# A minibinder against a DUF35 domain-containing protein

The target, a DUF35 domain-containing protein from unclassified Candidatus Rokubacteria: MSPEPAAGGHVVDFVPVLFPPENLKGLGRYVSVLVKLDTGCQAFGVFRGDPERLRVGTRMVVAHVDAEPDVPFFDVA

The starting 79-residue minibinder: MSEEEKKLVEEIKKLVDEIKEKSDEFVVKFYLEPGENGEEEYVLSIYPKEEKDEEKIPKYRISPIMMVLYLSQFLDYLQ

Modelled complex:
């Protein structure tokens, strides 16, 4: 089985962030995304690309997870 | 409306009240509007109170859980 690469899913919801929290102010413009992972769980994360590339259902992959900020970064698959 | 959605709506209202207590520079609104099929949808709007152009006032029609996240992050932004 390949449960280890459950690093992907699809967009359930998203919102461009105009007023970022302190720990994310260094990112510049980004989109908060809610992703339903292939495992069935939902995860919040950050998408740093063009929001026009996102729709409900867009396939996403985890690009990386940092300890600081402690949040997954998603990119379009 | 599910029990989980009711809890999220209550949390959204609490966060809106907290924001209004901490800042007089922003308008924060959480309300119902008719959606695409006439069914009511929740709307969240946050903008500087100096903004007078109705076309620039955002309306976020996002899920209640995403609203909780957005408002929580906005509270942190205000500090």
């Amino acid at each position: 089985m390949s449960p280890e690469p459950a690093a992907g899913g699809h967009v359930v919801d998203f919102v461009p962030v105009l007023f970022p929290p302190e720990n994310l102010k260094g990112l510049g413009r980004y989109v908060s995304v809610l992703v339903k992972l292939d495992t069935g769980c939902q995860a919040f994360g950050v998408f740093r690309g063009d929001p026009e590339r996102l729709r409900v259902g867009t396939r996403m992959v985890v690009a990386h997870v940092d300890a600081e900020p402690d949040v997954p970064f998603f990119d379009v698959a | 409306m599910s029990e989980e959605e009711k809890k999220l709506v209550e949390e959204i209202k609490k966060l809106v009240d907290e924001i209004k207590e901490k800042s007089d520079e922003f308008v924060v609104k959480f309300y119902l509007e008719p959606g695409e099929n006439g069914e009511e949808e929740y709307v969240l709007s946050i903008y500087p109170k100096e903004e007078k152009d109705e076309e620039k006032i955002p309306k976020y029609r996002i899920s209640p859980i995403m609203m909780v996240l957005y408002l929580s992050q906005f509270l942190d932004y205000l500090q």

The site combined a largely hydrophobic strand surface, carrying target Val15, Leu34 and Phe44 beside the acidic Asp13, with a loop presenting target Phe19 and Pro21. The binder laid its second helix across both, while the loop preceding that helix met target Asp13 and Val15.

All structures and outcomes here came from computational prediction, and none was measured at the bench. Each step was made on, and compared with, the parent sequence, meaning the best design up to that point.

## Around target Val15 and Phe19

Step 1, Tyr70Leu/Asp76Ser, decreased predicted affinity. Binder Leu70 still touched target Val15, and binder Ser76 stayed against target Pro21, but the aspartate's hydrogen bond to the backbone of target Glu22 was gone. Either that loss or the removal of the aromatic ring could have been responsible.

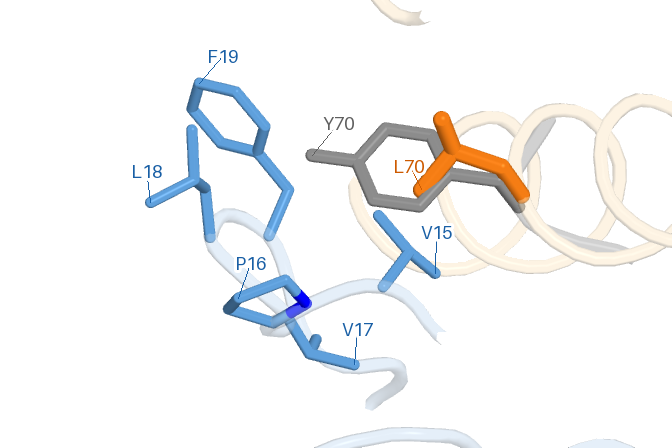
Tyr70Leu, with the old side chain in gray, the new one in orange and target Val15 through Phe19 in blue. These views use one predicted model apiece and draw its polar contacts as dashes; the discussion ignores those that don't recur across predictions.

In step 2, Ile62Tyr was expected to hurt badly. The isoleucine had rested on target Asp13 and Val15, and with tyrosine the binder could not be placed reliably. The longer ring may not have fitted there.

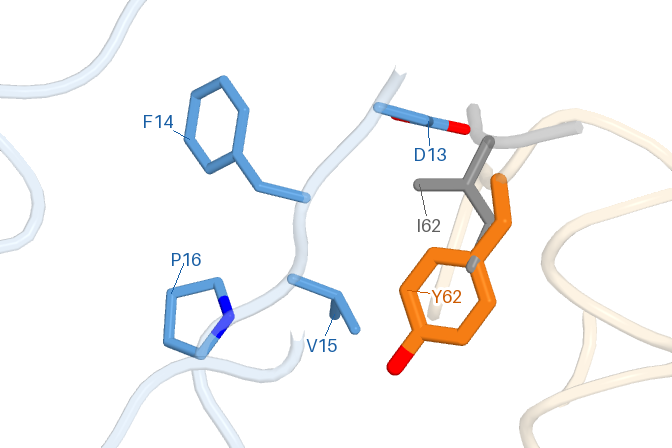
Ile62Tyr beside target Asp13, Phe14, Val15 and Pro16.

Step 3 introduced Phe26Leu/Phe74Ile, and predicted affinity fell. Both binder rings had leaned on target Phe19, and the aliphatic replacements left the binding arrangement uncertain. Aromatic packing may have mattered, though the changes could not be separated.

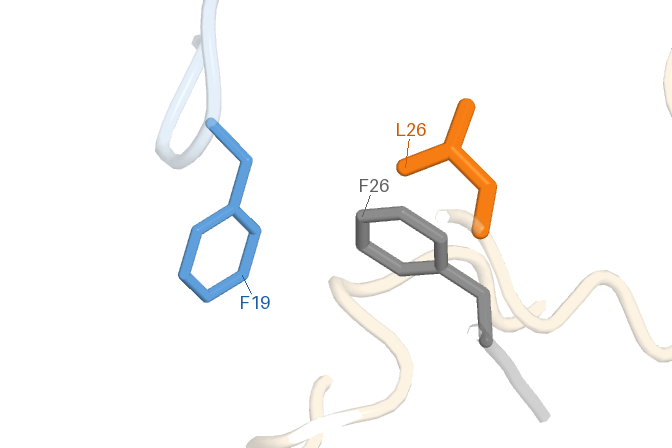
Phe26Leu near target Phe19.

With Met1Pro/Tyr60Phe in step 4, predicted affinity increased, and both changes entered the parent sequence. Binder position 1 had no persistent target contact in either form, and position 60 lay against target Val15 with or without its hydroxyl. The contacts did not explain the gain.

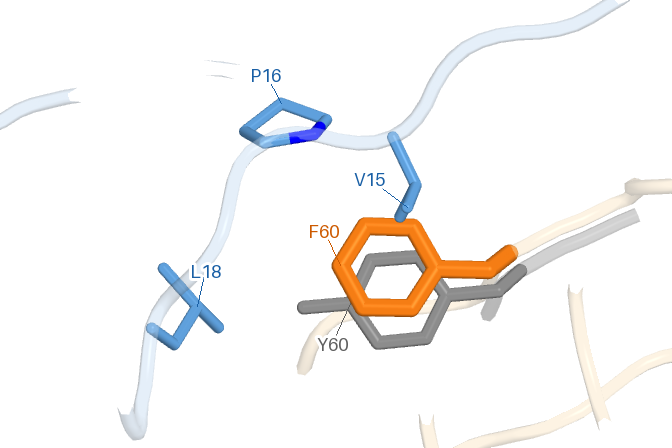
Tyr60Phe with target Val15, Pro16 and Leu18.

## The helix face over target Phe44

Step 5, Met66Ile/Asp76Leu, sharply decreased predicted affinity. Binder Met66 had spread across target Asp13, Val15, Ser32, Val33, Leu34 and Phe44, and the variant gave no dependable complex. A shorter, branched isoleucine probably could not match the flexible methionine's reach, but the other change also removed the side chain that bonded to target Glu22.

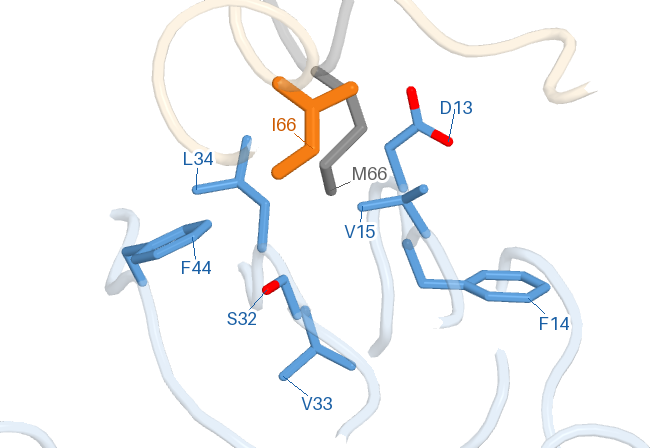
Met66Ile among target Asp13, Val15, Ser32, Leu34 and Phe44.

Phe60Leu/Ile65Arg, in step 6, was expected to hurt. Binder Arg65 kept the contact with target Phe44, reached target Leu34 and hydrogen-bonded to target Gln42, while binder Leu60 stayed on target Val15. Losing a ring, or bringing a charge to a hydrophobic surface, may have outweighed the added contacts.

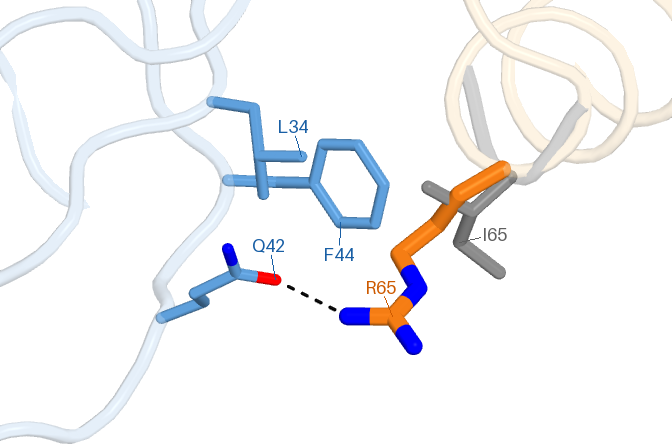
Ile65Arg with target Leu34, Gln42 and Phe44.

Leu69Phe, in step 7, was expected to help and was carried forward. Like the leucine, the new ring sat on target Phe44, and binder Met66 now also touched target Phe14. A broader aromatic face plausibly covered this part of the sheet better.

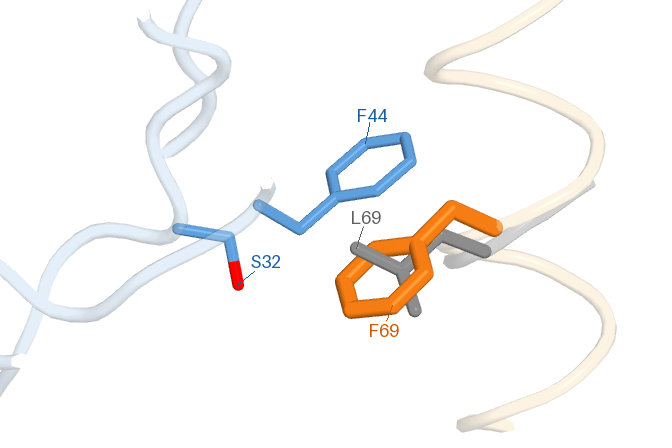
Leu69Phe beside target Ser32 and Phe44.

Step 8 made Phe60Tyr/Gln73Phe, which increased predicted affinity and became the new parent sequence. The restored binder Tyr60 kept target Val15, gave up the phenylalanine's packing against target Pro16 and Leu18, and hydrogen-bonded to the Pro16 backbone. Binder Gln73 had touched target Pro21, whereas Phe73 settled among target Leu24, Phe44, Val46, Pro69 and Val71, a nonpolar pocket well suited to a ring.

The binder also shifted. Its Tyr47, Pro48 and Pro58 replaced its Phe26 and Phe74 against target Phe19, and its Asp76 left target Pro21. Filling the pocket was an appealing explanation, but either change could have contributed.

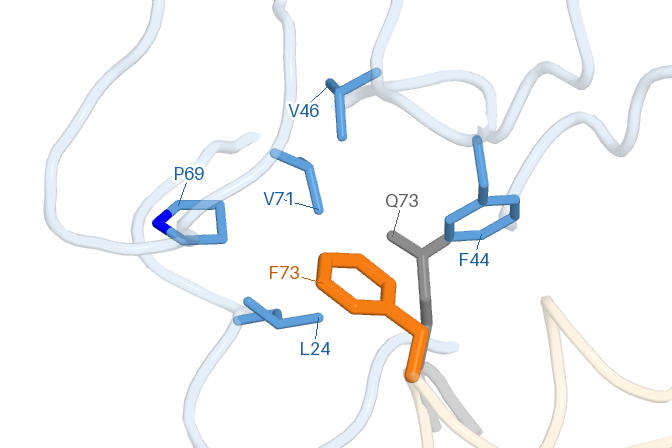
Gln73Phe among target Leu24, Phe44, Val46, Pro69 and Val71, with the old binder laid onto the new pose.

## Where the target's strands meet its loops

Predicted affinity decreased with Tyr70Ile in step 9. The isoleucine retained target Val15 and added target Ser32 and Phe44, so the contacts alone did not account for the result. Together with step 1, it hinted that this position preferred tyrosine to a smaller aliphatic group.

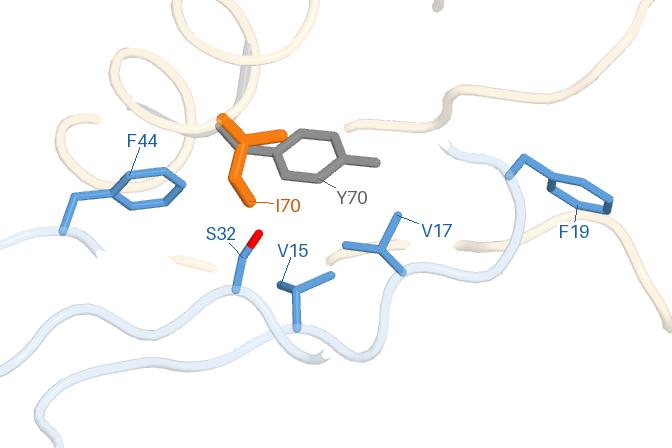
Tyr70Ile with target Val15, Val17, Phe19, Ser32 and Phe44.

Step 10, Glu25Arg/Pro58Phe, was expected to hurt considerably. Binder Glu25 had made no lasting target contact, while binder Pro58 had lain against target Phe19. No reliable placement emerged, leaving both the charge reversal and the exchange of a rigid proline for a bulky ring as possible causes.

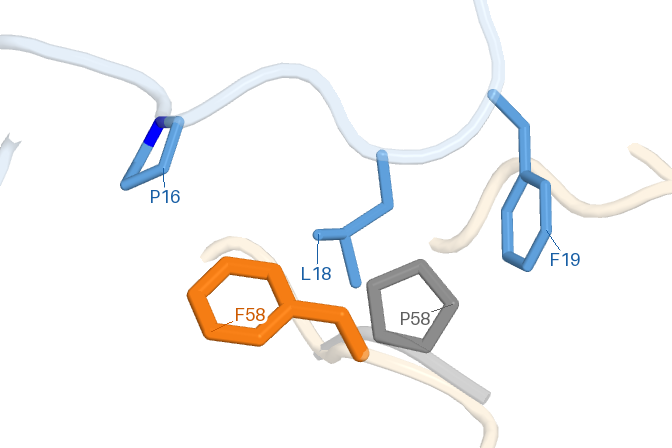
Pro58Phe near target Pro16, Leu18 and Phe19, with the variant laid onto the earlier design's pose.

In step 11, Phe69Gln/Phe73Asp lowered predicted affinity. Binder Gln69 held target Phe44 but lost target Leu34, and binder Asp73 left the pocket for target Pro21. The binder slid toward its earlier arrangement, with its Phe26 and Phe74 back on target Phe19 and its Ile65 on target Phe44. Polar groups presumably suited this greasy surface poorly.

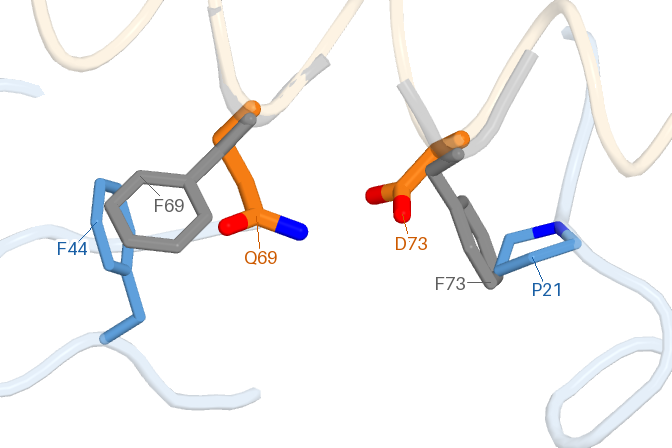
Phe69Gln/Phe73Asp with target Pro21 and Phe44, the old binder laid onto the new pose.

Step 12 was the reversion Phe69Leu, and predicted affinity dropped steeply. The ring had bridged target Leu34 and Phe44, and without it the complex was poorly defined. Leucine had been tolerated at the start, so the shifted interface seemed more dependent on phenylalanine, although why step 11 cost less was unclear.

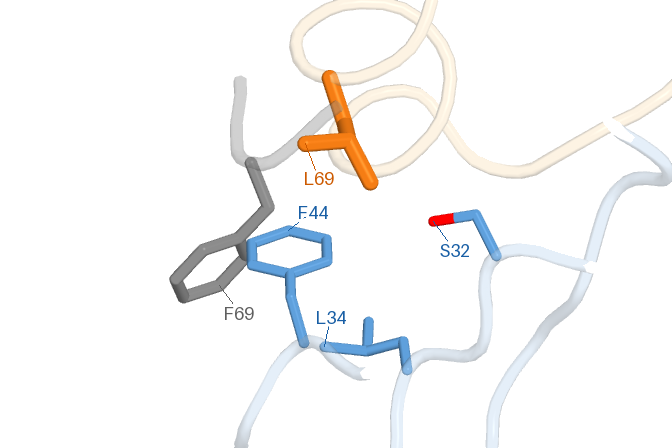
Phe69Leu beside target Ser32, Leu34 and Phe44.

## Along the target's Pro21 loop

Asp17Glu/Phe73Asp, in step 13, brought a large decrease in predicted affinity. Binder position 17, in the first helix, had no stable target contact before or after. Binder Asp73 again lay on target Pro21 and the earlier contacts around target Phe19 returned, probably because a carboxylate was costly to bury in the pocket.

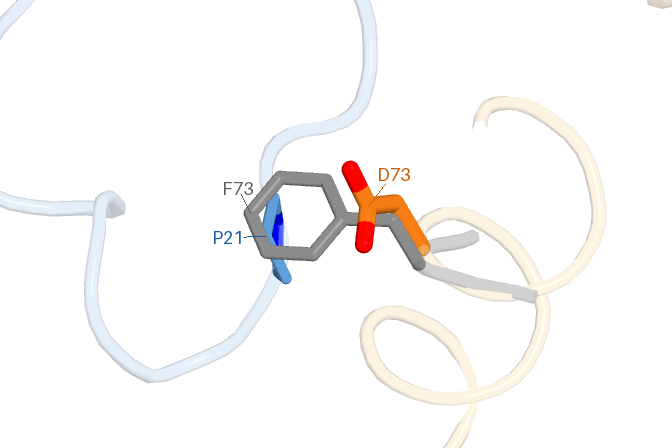
Phe73Asp near target Pro21, with the old binder laid onto the new pose.

Step 14, Leu78Phe, was expected to hurt substantially. Both side chains only grazed target Pro21 and Asn23, so the contacts offered no explanation.

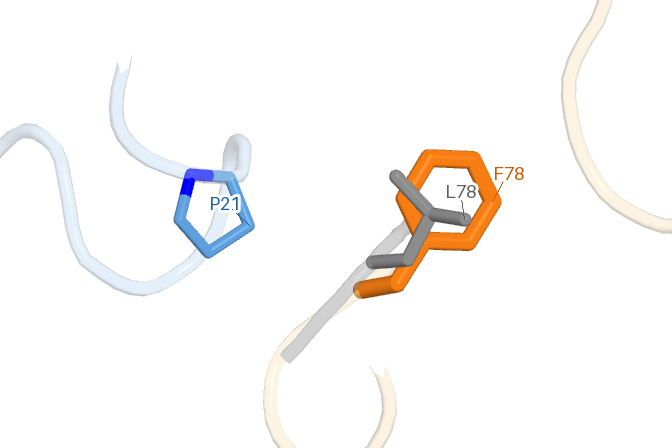
Leu78Phe near target Pro21.

Step 15 combined Pro48Ile/Phe73Asp, and predicted affinity fell far below that of the parent sequence. Binder Ile48 lost the proline's contact with target Phe19, and binder Asp73 once more sat on target Pro21. The binder shifted, and its Tyr60 lost the hydrogen bond to target Pro16. The recurring movement implicated Asp73, though that change was never made alone.

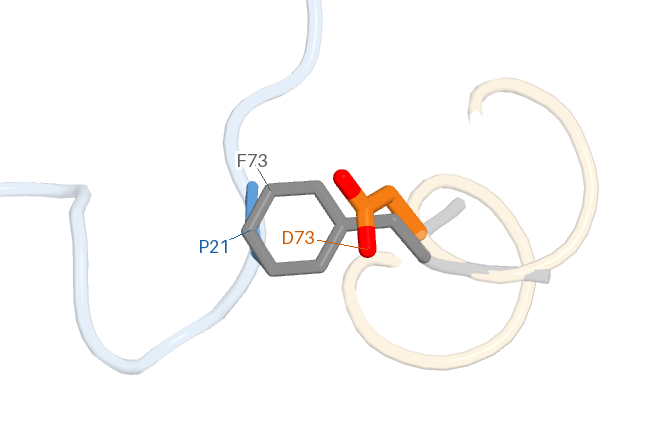
Phe73Asp and target Pro21, with the old binder superimposed on the new pose.

In step 16, Tyr70Leu/Tyr77Trp greatly decreased predicted affinity. Binder Trp77 kept the tyrosine's packing on target Pro21, Asn23, Leu24 and Pro69 and added target Glu68, but its hydrogen bond to Asn23 was no longer between backbones. Binder Leu70 remained on target Val15, while binder Tyr60 lost its bond to target Pro16. Either change might have disturbed the seating of the helix.

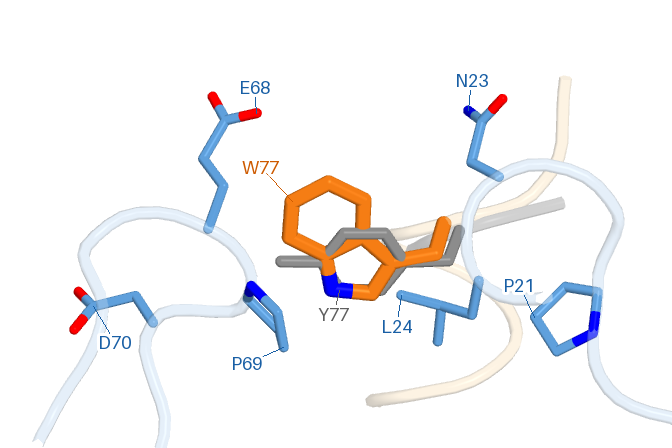
Tyr77Trp among target Pro21, Asn23, Leu24, Glu68 and Pro69.

## The flanks at target Asp13 and Phe19

Step 17 repeated Ile62Tyr on the current parent sequence, where it was again expected to hurt badly. The tyrosine touched target Val15 but not target Asp13, and binder Tyr60 lost its hydrogen bond to target Pro16. As in step 2, this loop position appeared to need a more compact side chain.

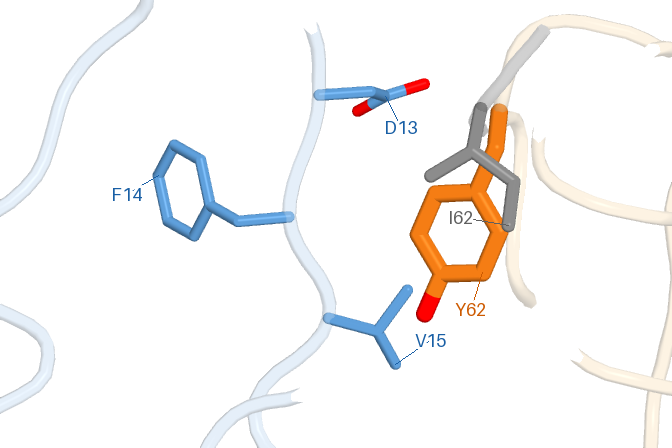
Ile62Tyr with target Asp13, Phe14 and Val15.

With Phe74Leu in step 18, predicted affinity decreased sharply. The leucine still met target Pro21, but binder Phe73 lost target Val46, and binder Tyr77 lost its backbone-to-backbone hydrogen bond with target Asn23. The ring may therefore have helped position its neighbors.

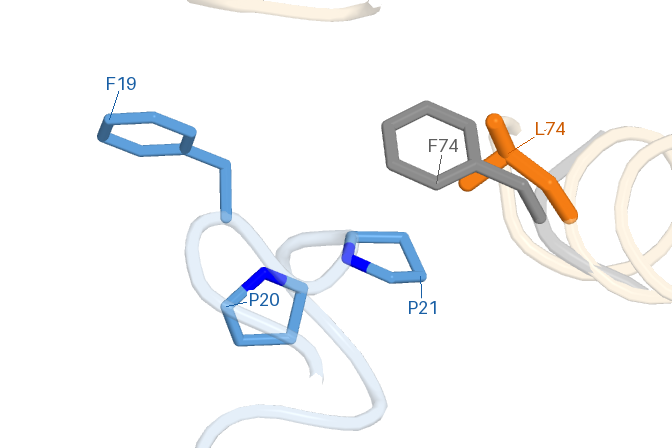
Phe74Leu beside target Phe19, Pro20 and Pro21.

Step 19, Phe26Val, was expected to hurt. The phenylalanine had only brushed target Phe19, Pro20 and Pro21. Valine made no consistent contact, and binder Phe73 again lost target Val46, suggesting that the peripheral ring supported the pocket packing indirectly.

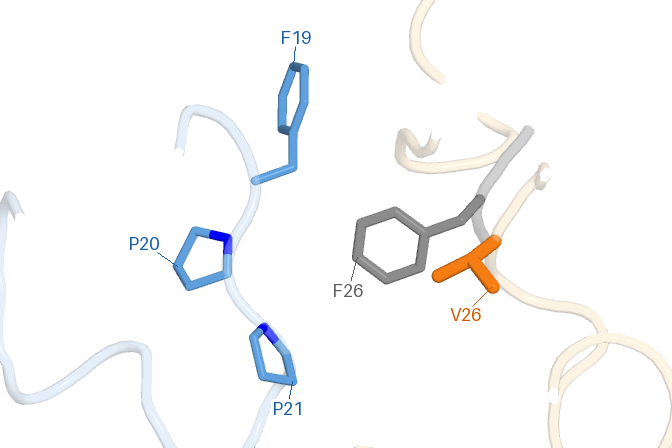
Phe26Val near target Phe19, Pro20 and Pro21.

## The interface as a whole

The best design came from step 8 and differed from the start by Met1Pro/Leu69Phe/Gln73Phe, with far higher predicted affinity: PSEEEKKLVEEIKKLVDEIKEKSDEFVVKFYLEPGENGEEEYVLSIYPKEEKDEEKIPKYRISPIMMVFYLSFFLDYLQ

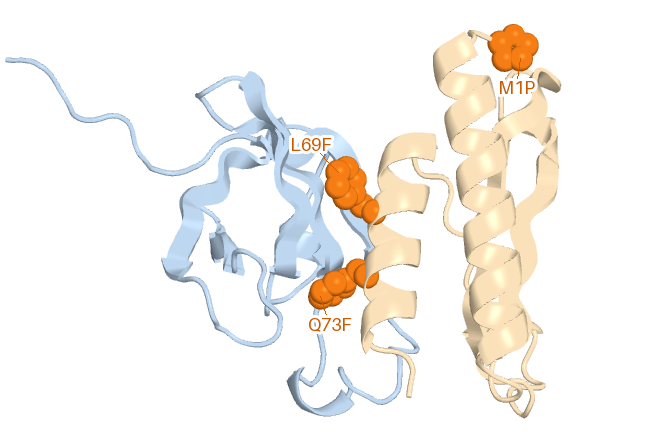
The final complex, with the target in pale blue, the binder in pale orange and side chains that differ from the start as orange spheres.

The predictions favored a hydrophobic binder helix with flexible Met66 across the target's strands, Phe69 over target Leu34 and Phe44, and Phe73 in the pocket lined by target Leu24 and Val46. They also favored keeping binder Tyr70 on target Val15, and binder Phe74 and Tyr77 along the target's Pro21 loop. At one end, compact binder Ile62 sat between Tyr60 and Ser63, which hydrogen-bonded to target Pro16 and Asp13 respectively. At the other, the backbones of binder Tyr77 and Gln79 bonded to target Asn23. Binder Tyr47, Pro48 and Pro58 cradled target Phe19.

The predictions disfavored polar replacements at binder positions 69 and 73, a bulky ring at 62 or 78, and smaller aliphatic residues at 26, 69, 70 or 74. Extra contacts were not enough in themselves: the favored design filled the target's nonpolar pocket while keeping the surrounding rings and hydrogen bonds in place.